# Fitting a minibinder to a bacterial prolyl isomerase

The target was a bacterial peptidyl-prolyl cis-trans isomerase, and the starting design was a helical minibinder of 93 residues.

Target sequence: MATTLGGFDLRLFPAAAPGHVENFLAYVTSGFYADTLVHRVIEGFVIQGGGFTAGPTSKPPTRPAIASEADNGLSNLRGTVSLALMGNDADSGTSQWFINLADNSFLDSPAVLSFTVFGEVSRNMAVVDQIAAVATGSAGGMNDVPIDDVVVSGATVAP

Starting design: GKERQERIVELIKELIDVTLSEKKEEFESTSDITAEEFAEKMKERVQSEYEKDPNMLRNIFLAVVYILELILSNTDSEKGLEIKNEIEKLLAQ

A model of the two together, with the target as the first chain:
């Protein structure tokens, strides 16, 4: 992913999370993530994106929700990427992703609500840590919103 | 120390109880279990994660808040904010 603070790479885990990887790549290859924000930054916990454009303005998902793969044996360790959920439904993930800034094993299966890990930051975790350090405030009815937008200018599949 | 960490754990559990009590009808309208049953499961997870690594209390707290805000609307009650502020105060020490 390329952002206004720099680019970082994700390595995906298709053997562990085939449905999540297929879903994420479909959003990437369709250009869905272009001009989306990292709209939520919780220092020391997560950064989250893939659901809003500037304003912030909701960007509706273009694909149906996918079933959870959170029982795949992967843990929400620092540097991993997981699919964000909507409500109390493990099968509600669509376009929104988050990157763990610390080992967040509270989010793993089995739990009250479990989040599927489908990849990890493979290059430039320092850029992710820069994004994590931005000043935040409340905006658009949301908390933890970067004061200066962090814009994803695009995402591509690397060779 | 240990006394401060245990106080933080109890405050996180209180936050869970207060939040789900205040939003009981909202929670139960979209869930197959009672608000009390869900709260007990969350508190059990808080305890087990704390015992696994007491140094992760801040992240346990943030995960609890993240999940509560995800499943419930308007979780910024006066009592909830008081508990969150006390937790943050103790974590800063």
């Amino acid at each position: 992913m390329a952002t206004t603070l720099g680019g970082f790479d994700l390595r995906l885990f298709p053997a562990a999370a085939p449905g999540h990887v297929e879903n994420f790549l479909a959003y990437v290859t369709s250009g869905f993530y272009a001009d989306t924000l990292v709209h939520r930054v919780i220092e020391g916990f997560v950064i989250q994106g893939g659901g809003f454009t500037a304003g912030p303005t909701s960007k509706p998902p273009t694909r149906p929700a996918i079933a959870s793969e959170a029982d795949n044996g992967l843990s929400n360790l620092r540097g991993t990427v997981s699919l964000a959920l909507m409500g109390n439904d493990a099968d509600s993930g669509t376009s929104q992703w988050f990157i763990n800034l610390a080992d967040n094993s509270f989010l793993d299966s089995p739990a009250v609500l479990s989040f599927t890990v489908f990849g990890e930051v493979s290059r430039n975790m320092a850029v992710v840590d820069q994004i994590a350090a931005v000043a935040t405030g409340s905006a658009g009815g949301m908390n933890d919103v970067p004061i200066d937008d962090v814009v994803v200018s695009g995402a591509t599949v690397a060779p | 120390g240990k006394e401060r960490q245990e106080r933080i754990v109890e405050l996180i559990k209180e936050l869970i109880d207060v939040t789900l009590s205040e939003k009981k009808e909202e929670f139960e309208s979209t869930s197959d279990i009672t608000a009390e049953e869900f709260a007990e499961k969350m508190k059990e997870r808080v305890q087990s994660e704390y015992e696994k690594d007491p140094n992760m209390l801040r992240n346990i707290f943030l995960a609890v808040v993240y999940i509560l805000e995800l499943i419930l609307s308007n979780t910024d009650s006066e009592k909830g904010l008081e508990i969150k502020n006390e937790i943050e105060k103790l974590l800063a020490q």

The binder sat on the target mainly through two helices. Helix 2 lay against target F106 and V112. Helix 3 set A63 against target F45 and F106, hydrogen-bonded to target Q48 through Y66, and paired E69 with target R40.

All structures and binding outcomes here are computer predictions, not measurements. Each candidate was built on the best design so far, called the baseline.

## 1. Positions 27 and 66

With F to S at position 27 and Y to I at position 66, the target was predicted to be engaged far worse than by the baseline.

Y66 had packed against target R40, F45 and F115 while bonding to Q48, and F27 had only grazed target N88. No reliable pose emerged, but losing tyrosine's ring and hydroxyl is a plausible cause.

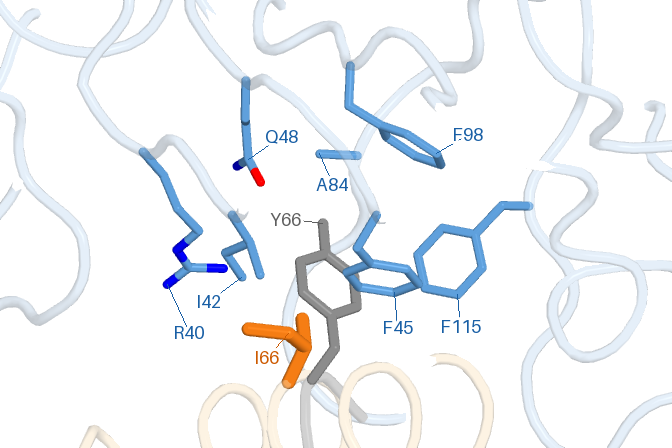
Y to I at position 66, with the old side chain gray, the new one orange, and target residues including R40, F45, Q48 and F115 blue. The close-ups each come from a single predicted structure, whose polar contacts are dashed; some don't hold up in repeat predictions, and the text doesn't count them.

## 2. Positions 45 and 70

With R to H at position 45 and L to T at position 70, the modelled interaction benefited.

R45 had hydrogen-bonded to the target backbone at S105, D108 and P110. Histidine bonded to the backbone of target F106 instead and packed against F106, S109 and V112. The smaller T70 kept leucine's contact with target L85, gave up M86 and F115, and formed a backbone-to-backbone hydrogen bond with G87. Binder I67 also reached target L107, V112 and L113, suggesting a snugger fit. Both changes entered the baseline.

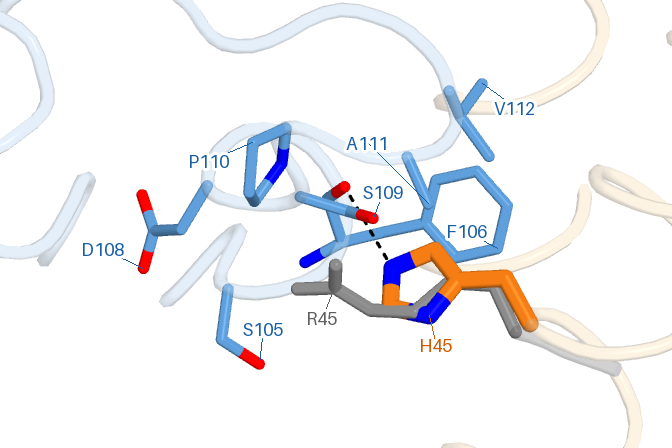
R to H at position 45, beside target F106, S109 and V112.

## 3. Positions 38 and 63

This candidate carried F to S at position 38 and A to N at position 63, and predicted affinity decreased sharply.

Serine scarcely reached target V112, where F38 had rested. N63 added a hydrogen bond to target N104, but binder H45 lost its own to target F106. A larger, polar group may sit poorly against target F45 and F106.

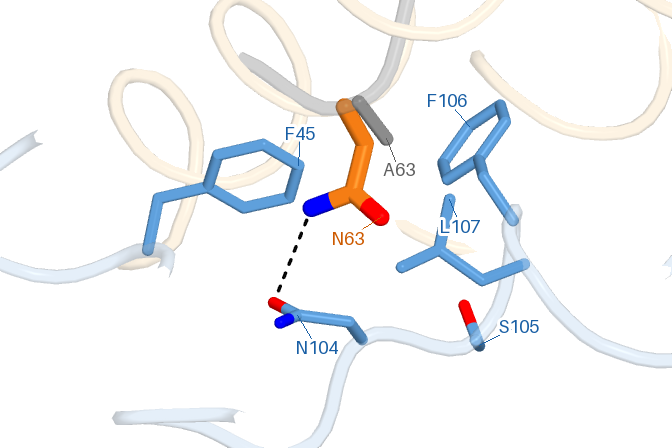
A to N at position 63, with target F45, N104 and F106.

## 4. Positions 60 and 70

For I to L at position 60 with T to Y at position 70, the computed verdict was a severely impaired binder.

L60 still touched target F106. Y70 kept threonine's contacts and added target A84, F115 and a hydrogen bond to Q48. These contacts don't explain the drop.

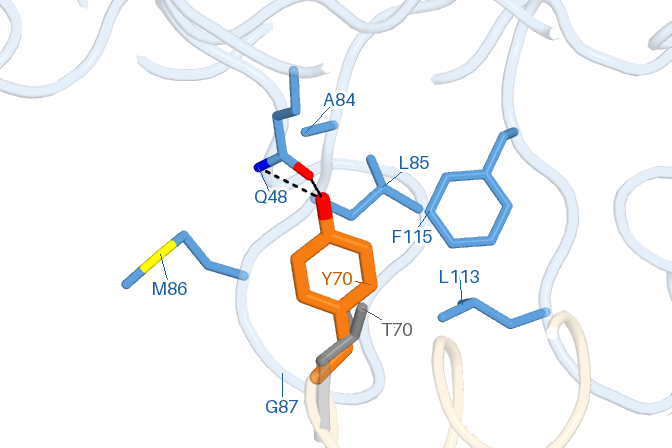
T to Y at position 70, near target Q48, A84, L85 and F115.

## 5. Positions 45 and 60

With H to R at position 45 and I to V at position 60, the modelled complex seemed about as tightly bound, and the baseline was kept.

Arginine bonded to the target backbone at S105 rather than F106, while valine preserved the packing on F106. This hints that histidine was not essential to the earlier gain, though the valine clouds the comparison.

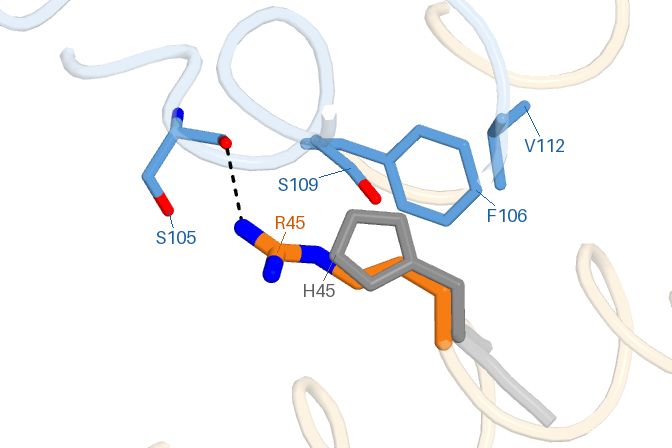
H to R at position 45, alongside target S105, F106 and S109.

## 6. Positions 59 and 80

With N to Q at position 59 and G to V at position 80, predicted affinity rose.

The longer glutamine kept asparagine's hydrogen bonds to target N104 and the G44 backbone. Position 80, in helix 4, had no lasting target contact before or after. Elsewhere, binder A63, Y66 and I71 gained target L107, F98 and L113, respectively. Extra reach or a less flexible helix 4 may have helped helix 3 settle. Both changes were carried forward.

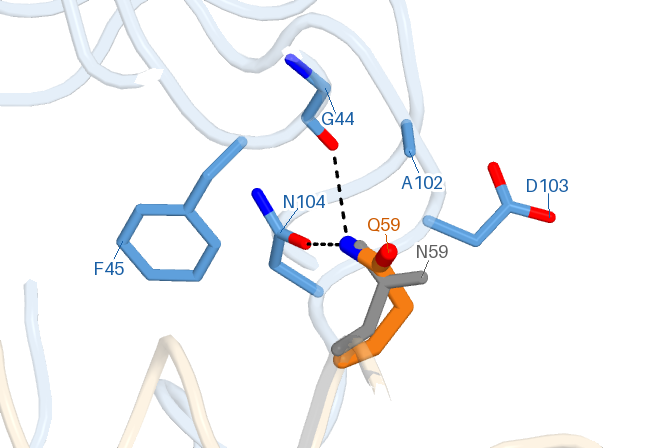
N to Q at position 59, near target G44 and N104.

## 7. Positions 59 and 66

With Q to T at position 59 and Y to S at position 66, predicted engagement was worse than the baseline's.

The short threonine lost both of glutamine's hydrogen bonds. Serine bonded to target R40 and touched F45, but gave up Q48, F98 and F115. Both side chains probably lacked reach.

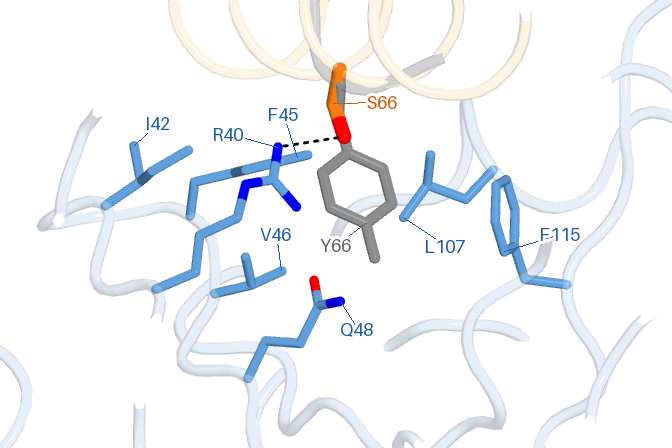
Y to S at position 66, facing target R40, F45, Q48 and F115.

## 8. Positions 63 and 69

After A to H at position 63 and E to W at position 69, the computed interaction suffered badly.

There was no dependable pose to inspect. Histidine may have crowded alanine's niche among target F45, F106 and L107, and tryptophan could not replace glutamate's salt bridge to target R40.

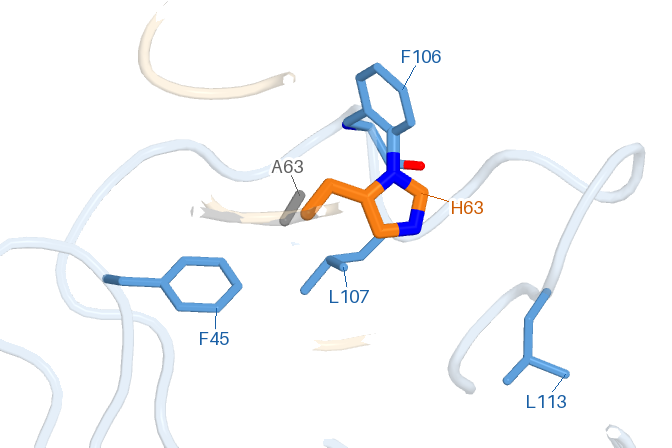
A to H at position 63, with target F45, F106 and L107.

## 9. Positions 49 and 63

The changes were E to Q at position 49 and A to W at position 63, and expected affinity decreased steeply.

Q49 stayed against target F106. Tryptophan added target V112 and a bond to the F106 backbone, but binder M42 and H45 lost packing contacts. The large ring may have fitted at helix 2's expense.

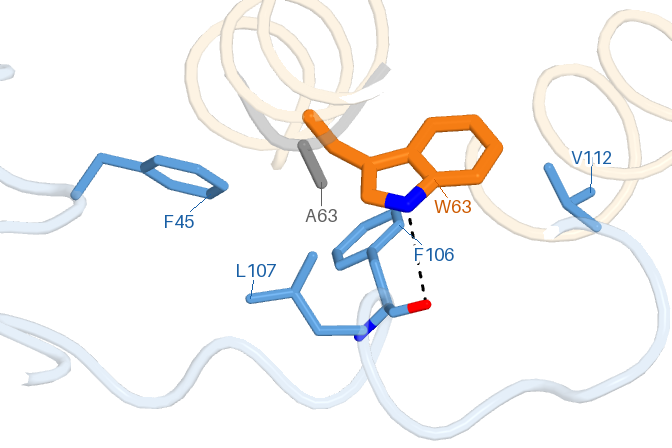
A to W at position 63, among target F45, F106, L107 and V112.

## 10. Positions 41 and 60

K to M at position 41 with I to L at position 60 was predicted to impair the binder.

Methionine settled on target A111, which lysine had only brushed. L60 still met target F106, but binder A63 lost target L107. Both candidates containing L60 did worse, so this site may prefer the branching of isoleucine or valine, though leucine was never tested alone.

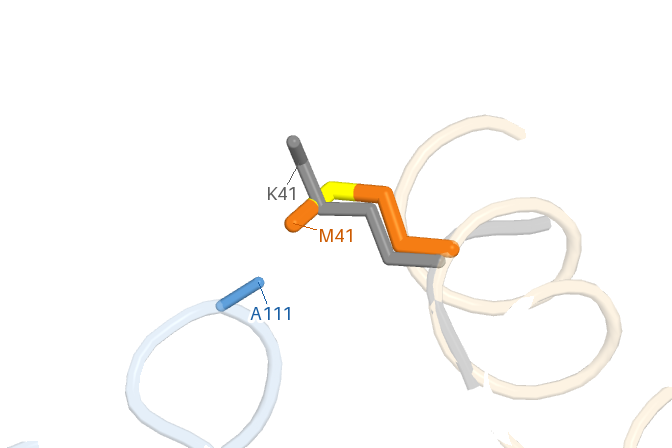
K to M at position 41, next to target A111.

## 11. Positions 45 and 63

With H to K at position 45 and A to G at position 63, the computed complex seemed roughly as tight, and the baseline stood.

Lysine kept target F106 and S109 without histidine's hydrogen bond. Glycine only skimmed the residues alanine had packed against, suggesting that spare room here is easier to tolerate than extra bulk.

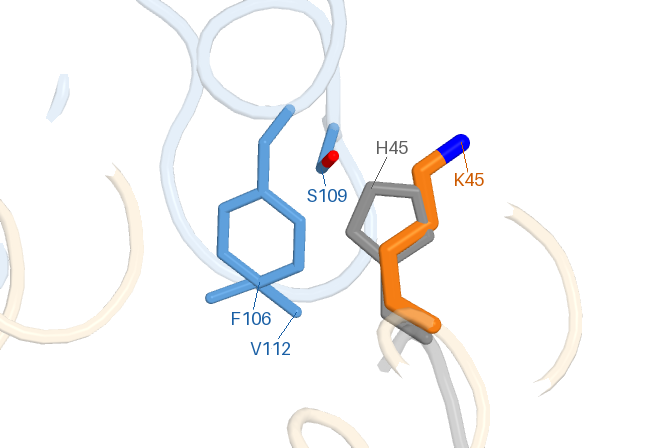
H to K at position 45, beside target F106, S109 and V112.

## 12. Positions 27 and 45

With F to W at position 27 and H to K at position 45, modelled affinity fell.

W27 lay against target N88 as phenylalanine had. Lysine now held only target F106, and binder Y66 lost target F98. Since K45 had just been tolerated, suspicion leans toward tryptophan or the combination.

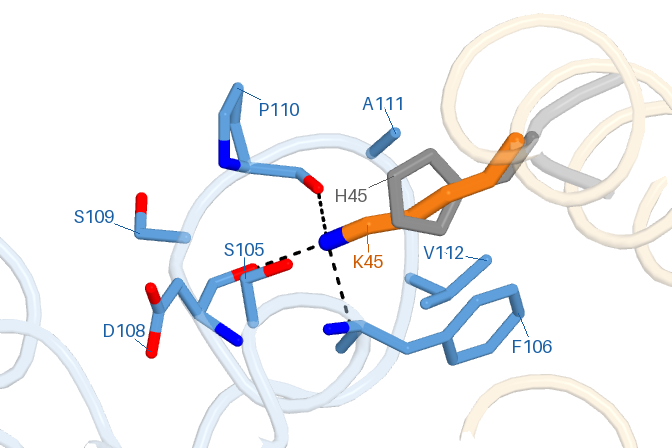
H to K at position 45, with target residues including S105, F106 and V112.

## 13. Positions 38 and 46

With F to L at position 38 and V to I at position 46, the target was predicted to be engaged less well.

I46 retained target F106, but leucine largely lost phenylalanine's contact with V112. Binder I67 and I71 both lost target L113, perhaps through a small shift in seating.

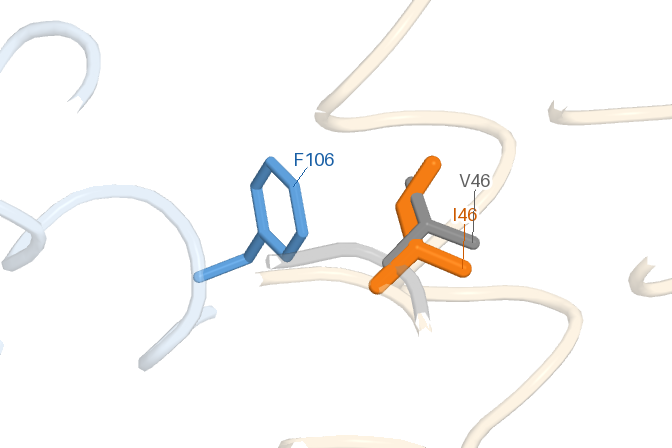
V to I at position 46, beside target F106.

## 14. Positions 63 and 69

Following A to K at position 63 and E to S at position 69, the predicted interaction suffered heavily.

No trustworthy pose was found. Lysine would put a long, charged chain into alanine's hydrophobic niche, while serine would remove the charge paired with target R40.

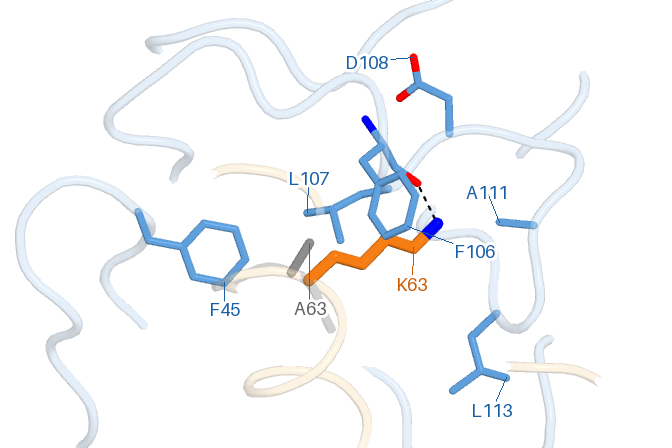
A to K at position 63, near target F45, F106 and L107.

## 15. Positions 38 and 69

This candidate combined F to L at position 38 with E to R at position 69, and computed affinity decreased.

Leucine again hardly reached target V112. E69 had paired with target R40 while sitting near the like-charged D144. Arginine reversed that arrangement, bridging to D144 but facing R40. Binder Y66 also lost target R40, and binder D76 its hydrogen bond to target N143, so the trade looked unfavorable.

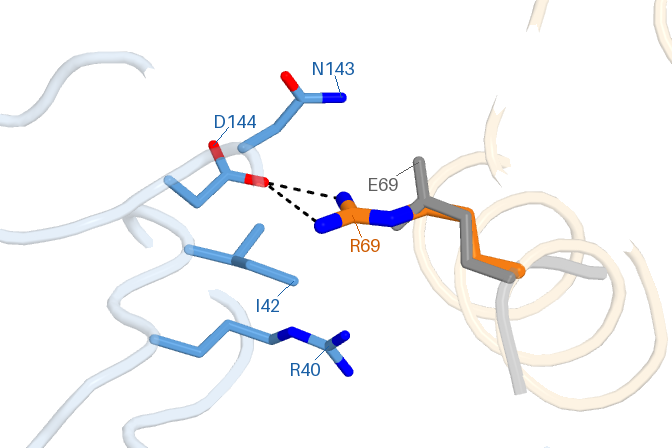
E to R at position 69, with target R40 and D144.

## 16. Positions 49 and 69

For E to D at position 49 with E to T at position 69, the prediction was a weaker binder.

D49 kept its contact with target F106. Threonine replaced the salt bridge to target R40 with a hydrogen bond, probably a poorer substitute, and binder D76 again lost target N143.

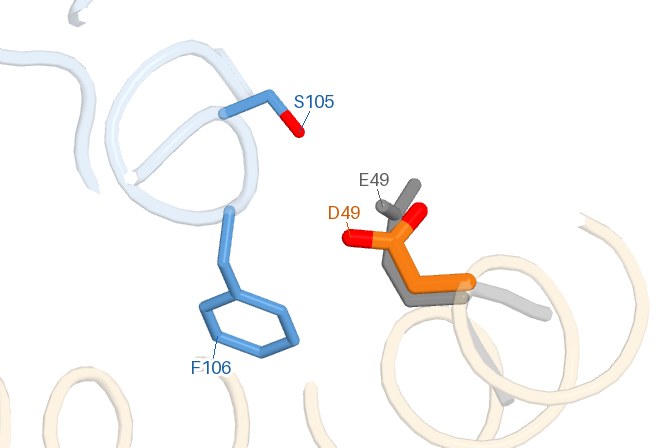
E to D at position 49, alongside target S105 and F106.

## What this target wants

The best design was candidate 6, predicted to bind far better than the start. It carried R to H at position 45, N to Q at 59, L to T at 70 and G to V at 80.

Final design: GKERQERIVELIKELIDVTLSEKKEEFESTSDITAEEFAEKMKEHVQSEYEKDPNMLRQIFLAVVYILETILSNTDSEKVLEIKNEIEKLLAQ

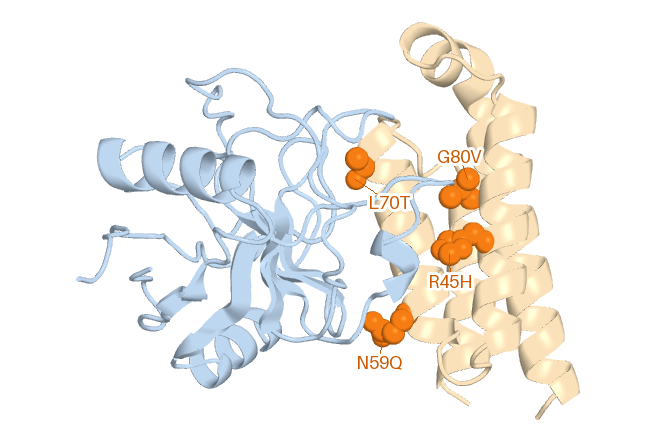
The final complex, with the target pale blue, the binder pale orange, and side chains that differ from the start as orange spheres.

Changes came in pairs, so preferences at single positions are inferences. On helix 3, the predictions favor a tiny residue at 63 against target F45 and F106, tyrosine at 66 for packing and a bond to target Q48, and glutamate at 69 facing target R40. Around these, they favor a hydrogen-bonding amide at 59, isoleucine or valine at 60, and compact threonine at 70. Binder I67, never varied, supplied broad hydrophobic contact.

On helix 2, they favor phenylalanine at 38 against target V112, while position 45 appears more forgiving. They argue against enlarging 63, shrinking 38 or 66, or removing the negative charge at 69. New contacts alone were a poor guide: Y70 and W63 both added some, in candidates predicted to bind far worse.